# Reshaping a nanobody against a LysR substrate-binding domain

We start with a nanobody that sits with its CDR3 loop against a largely hydrophobic surface of its target, a bacterial LysR substrate-binding domain-containing protein.

The target: MNHCIIQQRLRSMYPDLTVDLLLTDTTVDLFTERIDLAIRLGLLADSALIAQQLMQTRYFVCASPQYLKQKGHPKIPSDIENHNCLLFPLAGFRSKWRFRSSDREETEVSVQGHTIISNAIALQHCAIAGMGLALLPNWLIEDDLRDGRLVDVFSSYAVTATEFGTAAWLVYPSRAYVPLKVRVFIDFLKQVISG

The starting nanobody: QVQLVESGGGLVQAGGSLRLSCAASGFTFPVWRMEWYRQAPGKEREGVASVYYFGHGTRYADSVKGRFTISRDNAKNTVYLQMNSLKPEDTAVYYCNVLTVIGMVPKLSYWGQGTQVTVSA

Modelled complex:
Amino acid sequence: MNHCIIQQRLRSMYPDLTVDLLLTDTTVDLFTERIDLAIRLGLLADSALIAQQLMQTRYFVCASPQYLKQKGHPKIPSDIENHNCLLFPLAGFRSKWRFRSSDREETEVSVQGHTIISNAIALQHCAIAGMGLALLPNWLIEDDLRDGRLVDVFSSYAVTATEFGTAAWLVYPSRAYVPLKVRVFIDFLKQVISG
Amino acid sequence: QVQLVESGGGLVQAGGSLRLSCAASGFTFPVWRMEWYRQAPGKEREGVASVYYFGHGTRYADSVKGRFTISRDNAKNTVYLQMNSLKPEDTAVYYCNVLTVIGMVPKLSYWGQGTQVTVSA
């Protein structure tokens, strides 16, 4: 399963409105999956879909200081094989993390762990509790990094689960007519997203 | 319909106490963080206190540390601000701010209409 399907309702504005929303980091056929729109993390390939950038994202491999004291601080990305990883159930996040050094050398590291967490807030909490290494977005954890609840384990590297220079993209079928329910939801997202 | 209802504001003498509450309802996405902000006349809105869903990482502005306590009741989706030892400079409109998330997508931010707190000398 290479994607997580999230069904959300806009009950605050249109109580009976239902939109099928897909969160993914892979290419997806919206028609085969019967999805109204998708939020895709990573790079867009050429397609007939309409795509709008929602925001840029940055990711950090994080762990609590307590975890690092007990299990050691990884020095290079390949050291991750000696650590427990807390995995988000998107294909890239779950399987391979990508690292780019200051010398522009790029390395992929296969990651594994017995803990898969489909809620980013719970993933953050488990990392703070010292359960393992987690790949987390900057906006979620910047207070934790500032306050020392989490440590940026590979601070000399750029890290991603997809492609470098990553963004979150709103993707829906190209042309002709976007149904009203989909347009209303898109407008709602643009209005409430805060960076 | 998303609703944030602040209550508990009012007029109080210096040294007194107030307890603000903000009841949140109608959210379709998980609530990540709840915060209190305030804005005094002629000043910029400033953060007062924040708390995460799991209770970690409570934060306070330096000007209120030791006097104010933020807490939340996840079952009621309500955040509280206990304000003790109030000073005239605490006079402001206090706003509830609620942050939600969609998976790994950026935070969504919702603001209440505010409740007035006035501290007389």

Numbering runs sequentially along each chain, without an antibody scheme. In CDR3, Val101, Ile102, Met104, Val105, Pro106 and Leu108 meet nonpolar target side chains. Trp32 of CDR1 rests on the target's Ile121, Trp139 and Leu140, and Phe54 of CDR2 on its Ile121 and His125. The binder's Arg33 and Arg59 form salt bridges with the target's Asp143 and Asp147, respectively.

Every structure and outcome here comes from comparing computer predictions, and nothing is measured. Each trial alters the best design so far, the incumbent, and is judged against it.

## Trial 1: Gly103Asp

Gly103Asp, in the middle of CDR3, ranks lower. The glycine lightly brushes the target's Ile6, Leu23, Phe88 and Ala120. With aspartate, the model cannot place the binder reliably, so we have no new contacts to read. Perhaps this loop cannot fit a charge among those nonpolar neighbours. We keep the starting design.

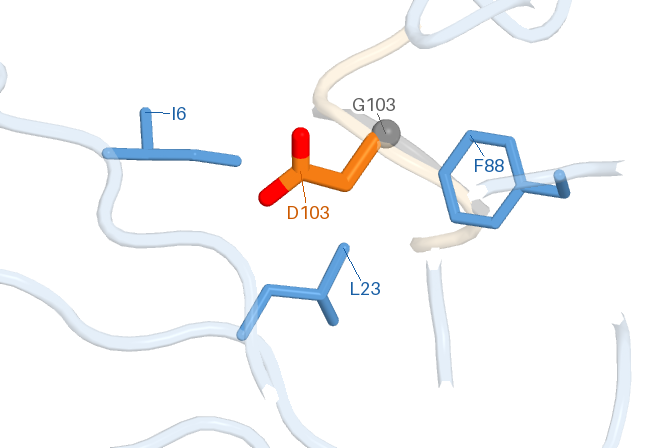
Gly103Asp laid onto the earlier pose, with the old residue gray, the new one orange, and the target's Ile6, Leu23 and Phe88 blue. Here and below, any dashes link polar atoms that lie close in one sampled model; the text goes by what most predictions agree on, which may be fewer bonds.

## Trial 2: Leu99Lys + Pro106Gly

The CDR3 pair Leu99Lys + Pro106Gly ranks higher and becomes the incumbent. Position 99 makes no lasting target contact before or after. Proline lies against the target's Met55 and Ile193, whereas glycine only grazes Met55 and Trp139. But the neighbours gain: Ile102 reaches the target's Leu23, and Met104 adds contact with its Leu123 and a backbone hydrogen bond to its Tyr59. A freer backbone may let the loop settle, though this trial cannot divide the credit between the changes.

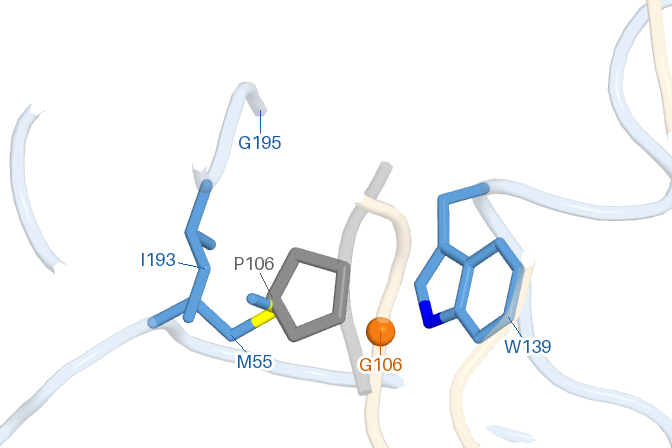
Pro106Gly beside the target's Met55, Trp139, Ile193 and Gly195.

## Trial 3: Phe29Leu

In CDR1, Phe29Leu is predicted to be neutral. Phenylalanine leans on the target's Ile6; leucine takes Ile5 instead, while the binder's Ile102 picks up Ile6. That looks like an even exchange of hydrophobic contacts, and the incumbent keeps Phe29.

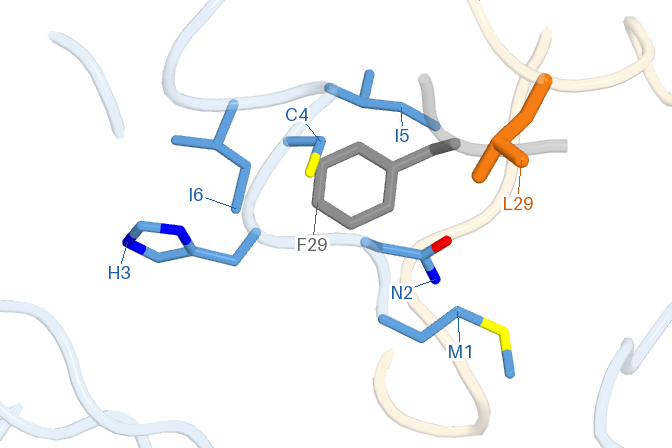
Phe29Leu near the target's N-terminal residues, Met1 through Ile6.

## Trial 4: Leu108Ile

The calculation favors Leu108Ile, late in CDR3, and we carry it forward. Both isomers rest on the target's Val192 and Ile193. Next door, the binder's Lys107 gains a hydrogen bond between its backbone and that of the target's Ser194, although Ile102 lets go of Leu23 and Met104 loses its bond to Tyr59. Isoleucine branches close to the backbone and suits an extended chain, which may help align the new bond.

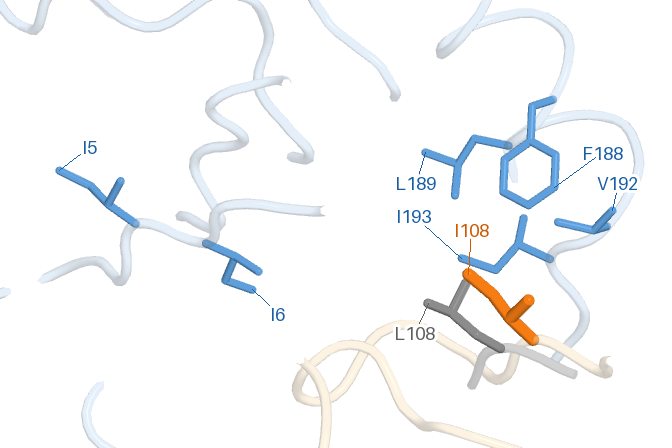
Leu108Ile with the target's Phe188, Leu189, Val192 and Ile193.

## Trial 5: Gly106Pro

Restoring proline with Gly106Pro gives a design expected to be a much weaker binder. Glycine skims the target's Met55, Trp139, Ile193 and Ser194; proline presses on Met55 and Trp139. The binder's Tyr52 gains packing on Asp143, but Met104 loses the target's Leu136, and Val105 loses both Leu41 and its backbone hydrogen bond to Trp139. With position 106 now isolated, we can infer that glycine helps by letting its neighbours fit. It stays.

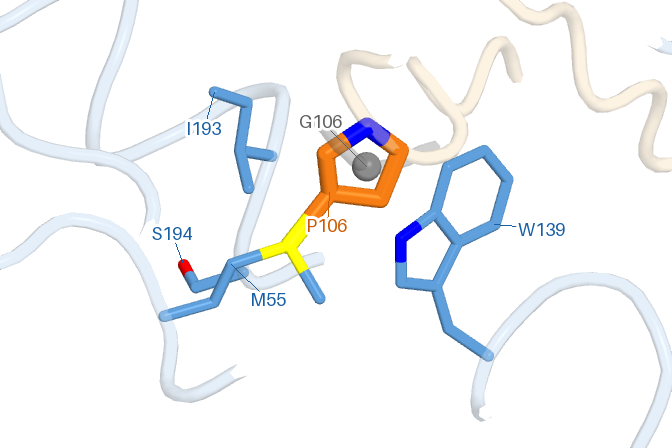
Gly106Pro among the target's Met55, Trp139, Ile193 and Ser194.

## Trial 6: Ile102Thr

Ile102Thr ranks far lower. This CDR3 isoleucine makes only glancing contact with the target's Leu21, Ile39, Leu189 and Ile193, but notice that all are hydrophobic. Threonine meets the target's Asn2 instead, while Lys107 loses its bond to Ser194 and Ile108 leaves Ile193. A smaller, more polar residue probably suits these surroundings poorly, so we retain isoleucine.

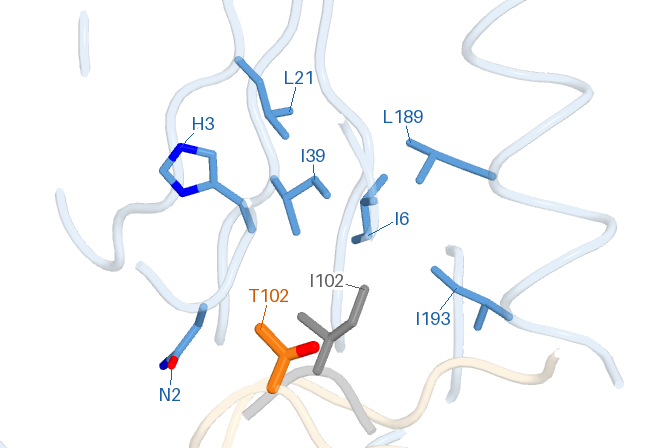
Ile102Thr with the target's Asn2, Leu21, Ile39, Leu189 and Ile193.

## Trial 7: Lys107Asn + Ile108Trp

With Lys107Asn + Ile108Trp, the nanobody is much less likely to bind, by the model. Asparagine keeps lysine's contact with the target's Trp139 but loses Ser194, backbone bond included. Tryptophan adds the target's Ile6 and Leu189 to Val192 and Ile193. The binder moves, bringing Tyr110 onto the target's Arg9 and taking Val105 off its Ile39. The large ring may force that movement, but either change could be responsible. Neither is kept.

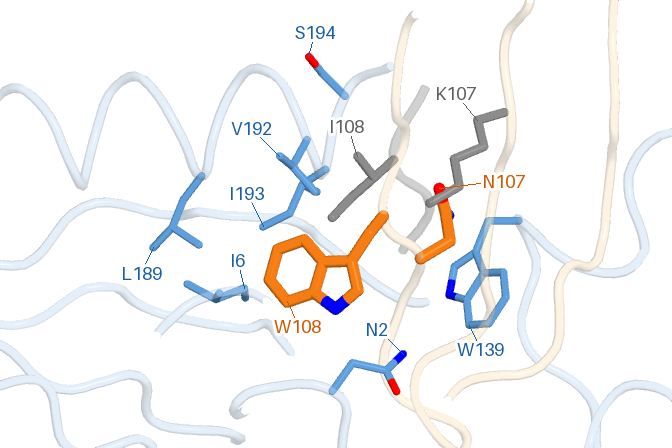
Lys107Asn + Ile108Trp alongside the target's Ile6, Trp139, Leu189, Val192, Ile193 and Ser194.

## Trial 8: Gly106Asn

Gly106Asn is strongly disfavored by the calculation. Asparagine settles on the target's Met55, which glycine merely brushes, and the binder changes position. Met104 regains its bond to the target's Tyr59, but Val105 loses Ile39, Leu41 and its hydrogen bond to Trp139. Asparagine lacks proline's ring, so rigidity is unlikely to be the whole problem: there may be no room for a side chain. The incumbent stands.

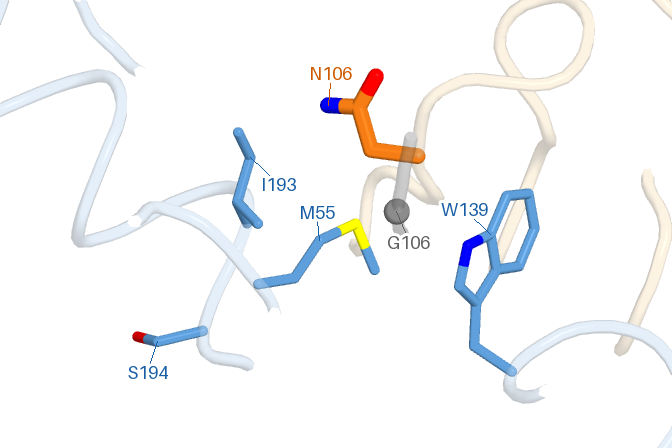
Gly106Asn next to the target's Met55, Trp139, Ile193 and Ser194.

## Trial 9: Val105Ile

Val105Ile leaves the ranking about where it is. Either CDR3 residue nestles against Leu23, Ile39 and Leu41 on the target's strands and makes the backbone hydrogen bond to Trp139. The patch apparently accepts an extra carbon without rewarding it, and we stay with valine.

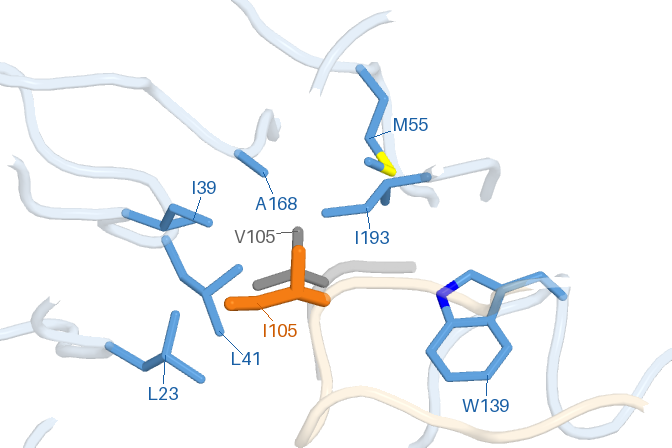
Val105Ile with the target's Leu23, Ile39, Leu41 and Trp139.

## Trial 10: Val101Trp

Earlier in CDR3, Val101Trp is predicted to be highly deleterious. Valine fits against the target's helical residues Ile121 and Trp139, while the tryptophan variant has no dependable placement. A plausible reading is that the indole is too big for this spot. We discard it.

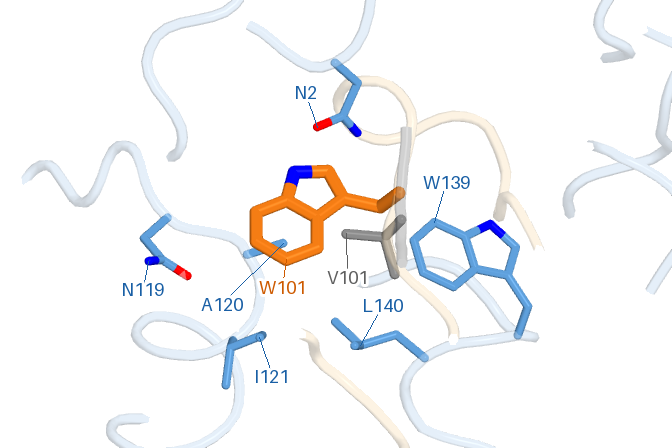
Val101Trp near the target's Ala120, Ile121, Trp139 and Leu140.

## Trial 11: Val101Pro

Val101Pro ranks far below the incumbent. Valine's seat on the target's Ile121 and Trp139 again gives way to an uncertain pose, leaving no contacts to explain the result. Proline is close to valine in size, so its constrained backbone and missing amide hydrogen are likelier causes than bulk. Valine remains.

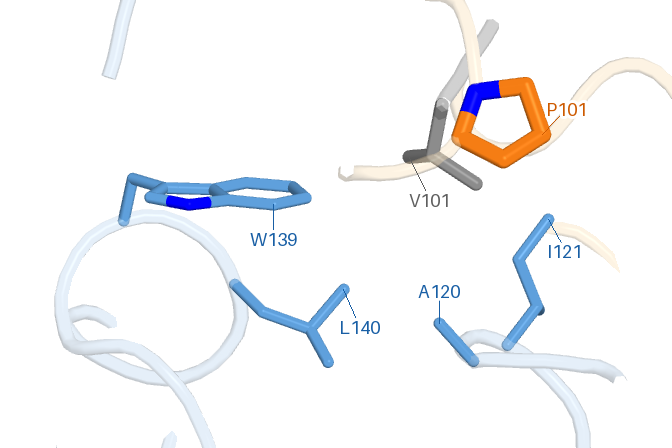
Val101Pro laid onto the earlier pose, with the target's Ala120, Ile121, Trp139 and Leu140.

## Trial 12: Thr28Asp + Phe54Tyr

Thr28Asp + Phe54Tyr, spanning CDR1 and CDR2, is expected to make a far weaker binder. Threonine grazes the target's Arg9 and phenylalanine lies on its Ile121 and His125; neither replacement holds a consistent contact. The binder shifts, Tyr53 takes over His125, and Trp32 loses the target's Trp139, Leu140 and a hydrogen bond to Gln124. The added hydroxyl may fit poorly, but we cannot separate it from the added charge. Both changes are dropped.

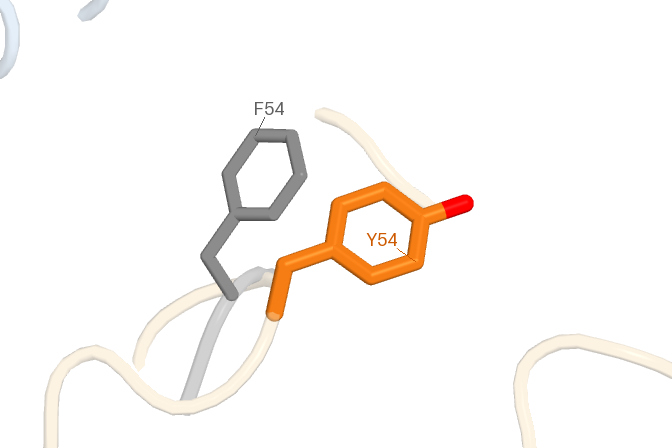
Phe54Tyr with the old binder laid onto the new pose, and no target residue near enough to draw.

## Trial 13: Ile108Phe

The calculation disfavors Ile108Phe. The ring keeps the target's Val192 and Ile193 and adds Leu189. The binder also gains a salt bridge from Lys107 to Glu142 and a backbone bond from Ser109 to Val192. However, Met104 loses the target's Leu136, and both Trp32's packing and Val105's hydrogen bond to its Trp139 disappear. Extra bulk seems to buy local contacts at a cost elsewhere, so isoleucine stays.

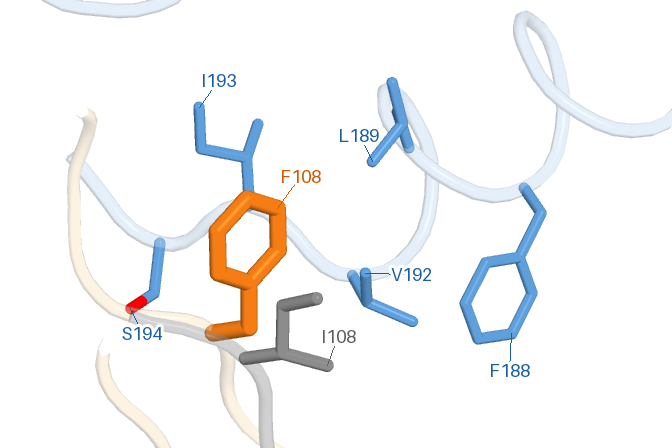
Ile108Phe beside the target's Phe188, Leu189, Val192, Ile193 and Ser194.

## Trial 14: Tyr52Phe + Gly106Thr

By the model, Tyr52Phe + Gly106Thr makes binding much less likely. Without its hydroxyl, CDR2 residue 52 trades a hydrogen bond to the target's Asp143 for packing on Ile121 and Gln124. Threonine bears on the target's Met55 and Ile193, where glycine treads lightly, and CDR3's backbone bonds to Trp139 and Ser194 vanish. This resembles the other replacements of Gly106, though the lost hydroxyl may contribute too. We keep the incumbent.

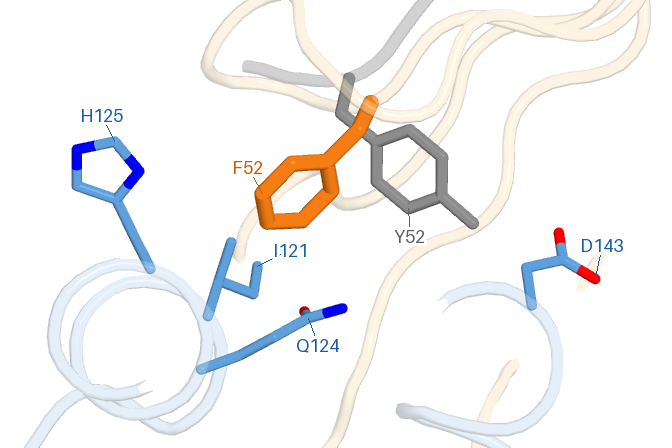
Tyr52Phe with the target's Ile121, Gln124, His125 and Asp143.

## Trial 15: Val105Ala + Gly106Arg

Val105Ala + Gly106Arg ranks much lower. Alanine gives up valine's hold on the target's Leu23, Ile39 and Leu41 and its bond to Trp139, only skimming Tyr59 and Trp139. Arginine, for all its length, just brushes Trp139. The binder moves, and Lys107 and Ile108 lose their grip on the target's Val192 to Ser194. Lost hydrophobic packing and new crowding could both matter, and neither change goes forward.

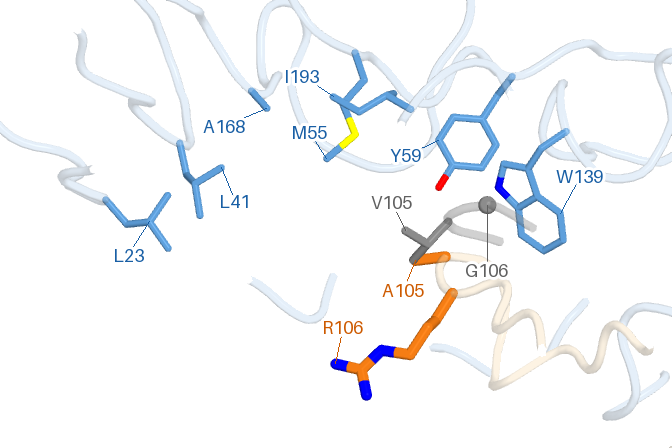
Val105Ala + Gly106Arg amid the target's Leu23, Leu41, Met55, Tyr59 and Trp139.

## Trial 16: Phe29Tyr

Back in CDR1, Phe29Tyr ranks about level with the incumbent. Phenylalanine here touches the target's Gln8, while tyrosine finds no regular partner. Together with the leucine result, this suggests that position 29 contributes little in these designs. Phenylalanine is retained.

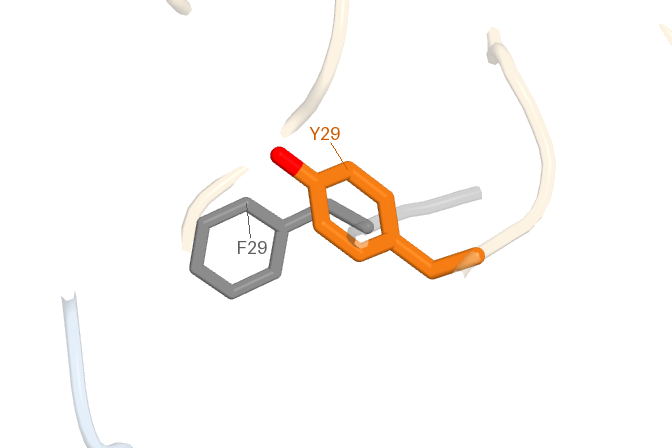
Phe29Tyr with the old binder laid onto the new pose, and no target residue within drawing range.

## Trial 17: Gly103Asp

Gly103Asp, made on the present incumbent, is predicted to be beneficial, and we adopt it. Glycine only grazes the target's Leu23, Phe88, Ala120 and Trp139. Aspartate fits against Phe88, Asn119 and Ala120 and hydrogen-bonds to the Ala120 backbone. That residue begins a helix, where free amide groups often welcome a carboxylate. Elsewhere, Phe29 gains the target's Phe185 and Leu189, and Tyr52 bonds to its Asp144, while Met104 loses Leu136 and Val105 loses Leu41.

Recall that this same change ranks lower on the starting design. The intervening changes at 99, 106 and 108 presumably let the loop present the aspartate differently, although we cannot say which is responsible.

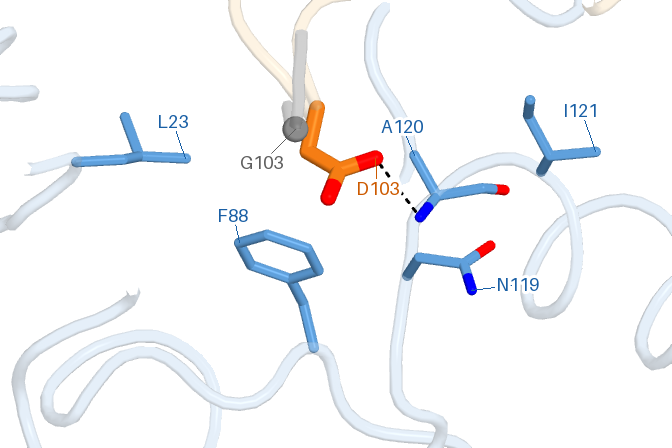
Gly103Asp with the target's Leu23, Phe88, Asn119, Ala120 and Ile121.

## Trial 18: Asp103His

Asp103His yields a design expected to be a weaker binder. Histidine rests on the target's Leu23 and Phe88, giving up Asn119 and Ala120 along with the backbone bond. Phe29 leaves the target's Phe185 and Leu189, and Tyr52 switches from Asp144 back to Asp143. A larger, mostly neutral ring probably cannot replace a carboxylate at the start of that helix. Aspartate stays.

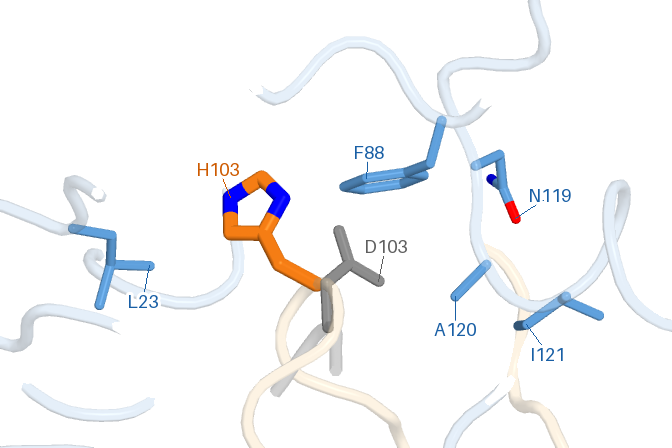
Asp103His beside the target's Leu23, Phe88, Asn119, Ala120 and Ile121.

## Leu99Lys + Gly103Asp + Pro106Gly + Leu108Ile

The best design overall carries these four CDR3 changes. It ranks far higher than the start, and its interface is predicted with confidence.

Its sequence: QVQLVESGGGLVQAGGSLRLSCAASGFTFPVWRMEWYRQAPGKEREGVASVYYFGHGTRYADSVKGRFTISRDNAKNTVYLQMNSLKPEDTAVYYCNVKTVIDMVGKISYWGQGTQVTVSA

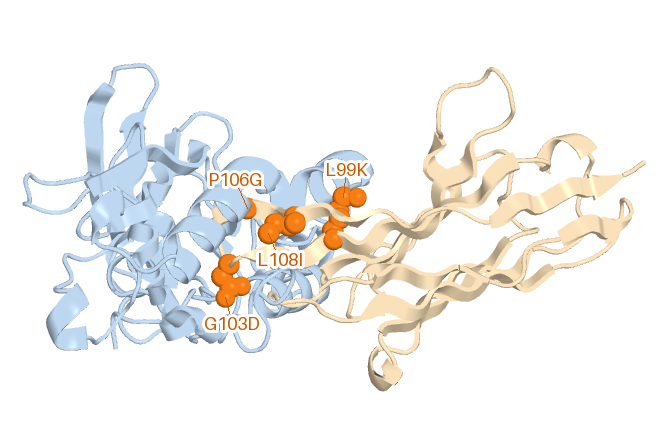
The whole final complex, with the target pale blue, the binder pale orange, and side chains that differ from the start as orange spheres.

So what does this target want? The predictions favor a CDR3 with moderately sized hydrophobic side chains. Val101 meets the target's Ile121 and Trp139, Ile102 its Ile39 and Ile193, and Met104 its Phe88, Phe93 and Pro137. Valine or isoleucine at 105 covers the target's Ile39, and Ile108 its Phe188, Val192 and Ile193.

They also favor glycine at 106, which appears to permit the backbone bonds from Val105 to the target's Trp139 and from Lys107 to its Ser194. In that loop, aspartate at 103 is preferred beside the target's Ala120. Lys99 is never tested alone, so its value is unknown.

Around CDR3, the best model keeps aromatic Trp32 and Phe54 on the target's Ile121, the Tyr52 hydroxyl bonded to its Gln124 and Asp144, and positive Arg33 and Arg59 facing the acidic patch of Asp143 and Asp147. Binder position 29 looks tolerant, at least before Asp103 arrives.

The predictions argue against a side chain at 106, tryptophan or proline at 101, threonine at 102, histidine at 103 and an aromatic ring at 108. Above all, they tend to disfavor extra local packing that costs CDR3 its backbone hydrogen bonds to the target.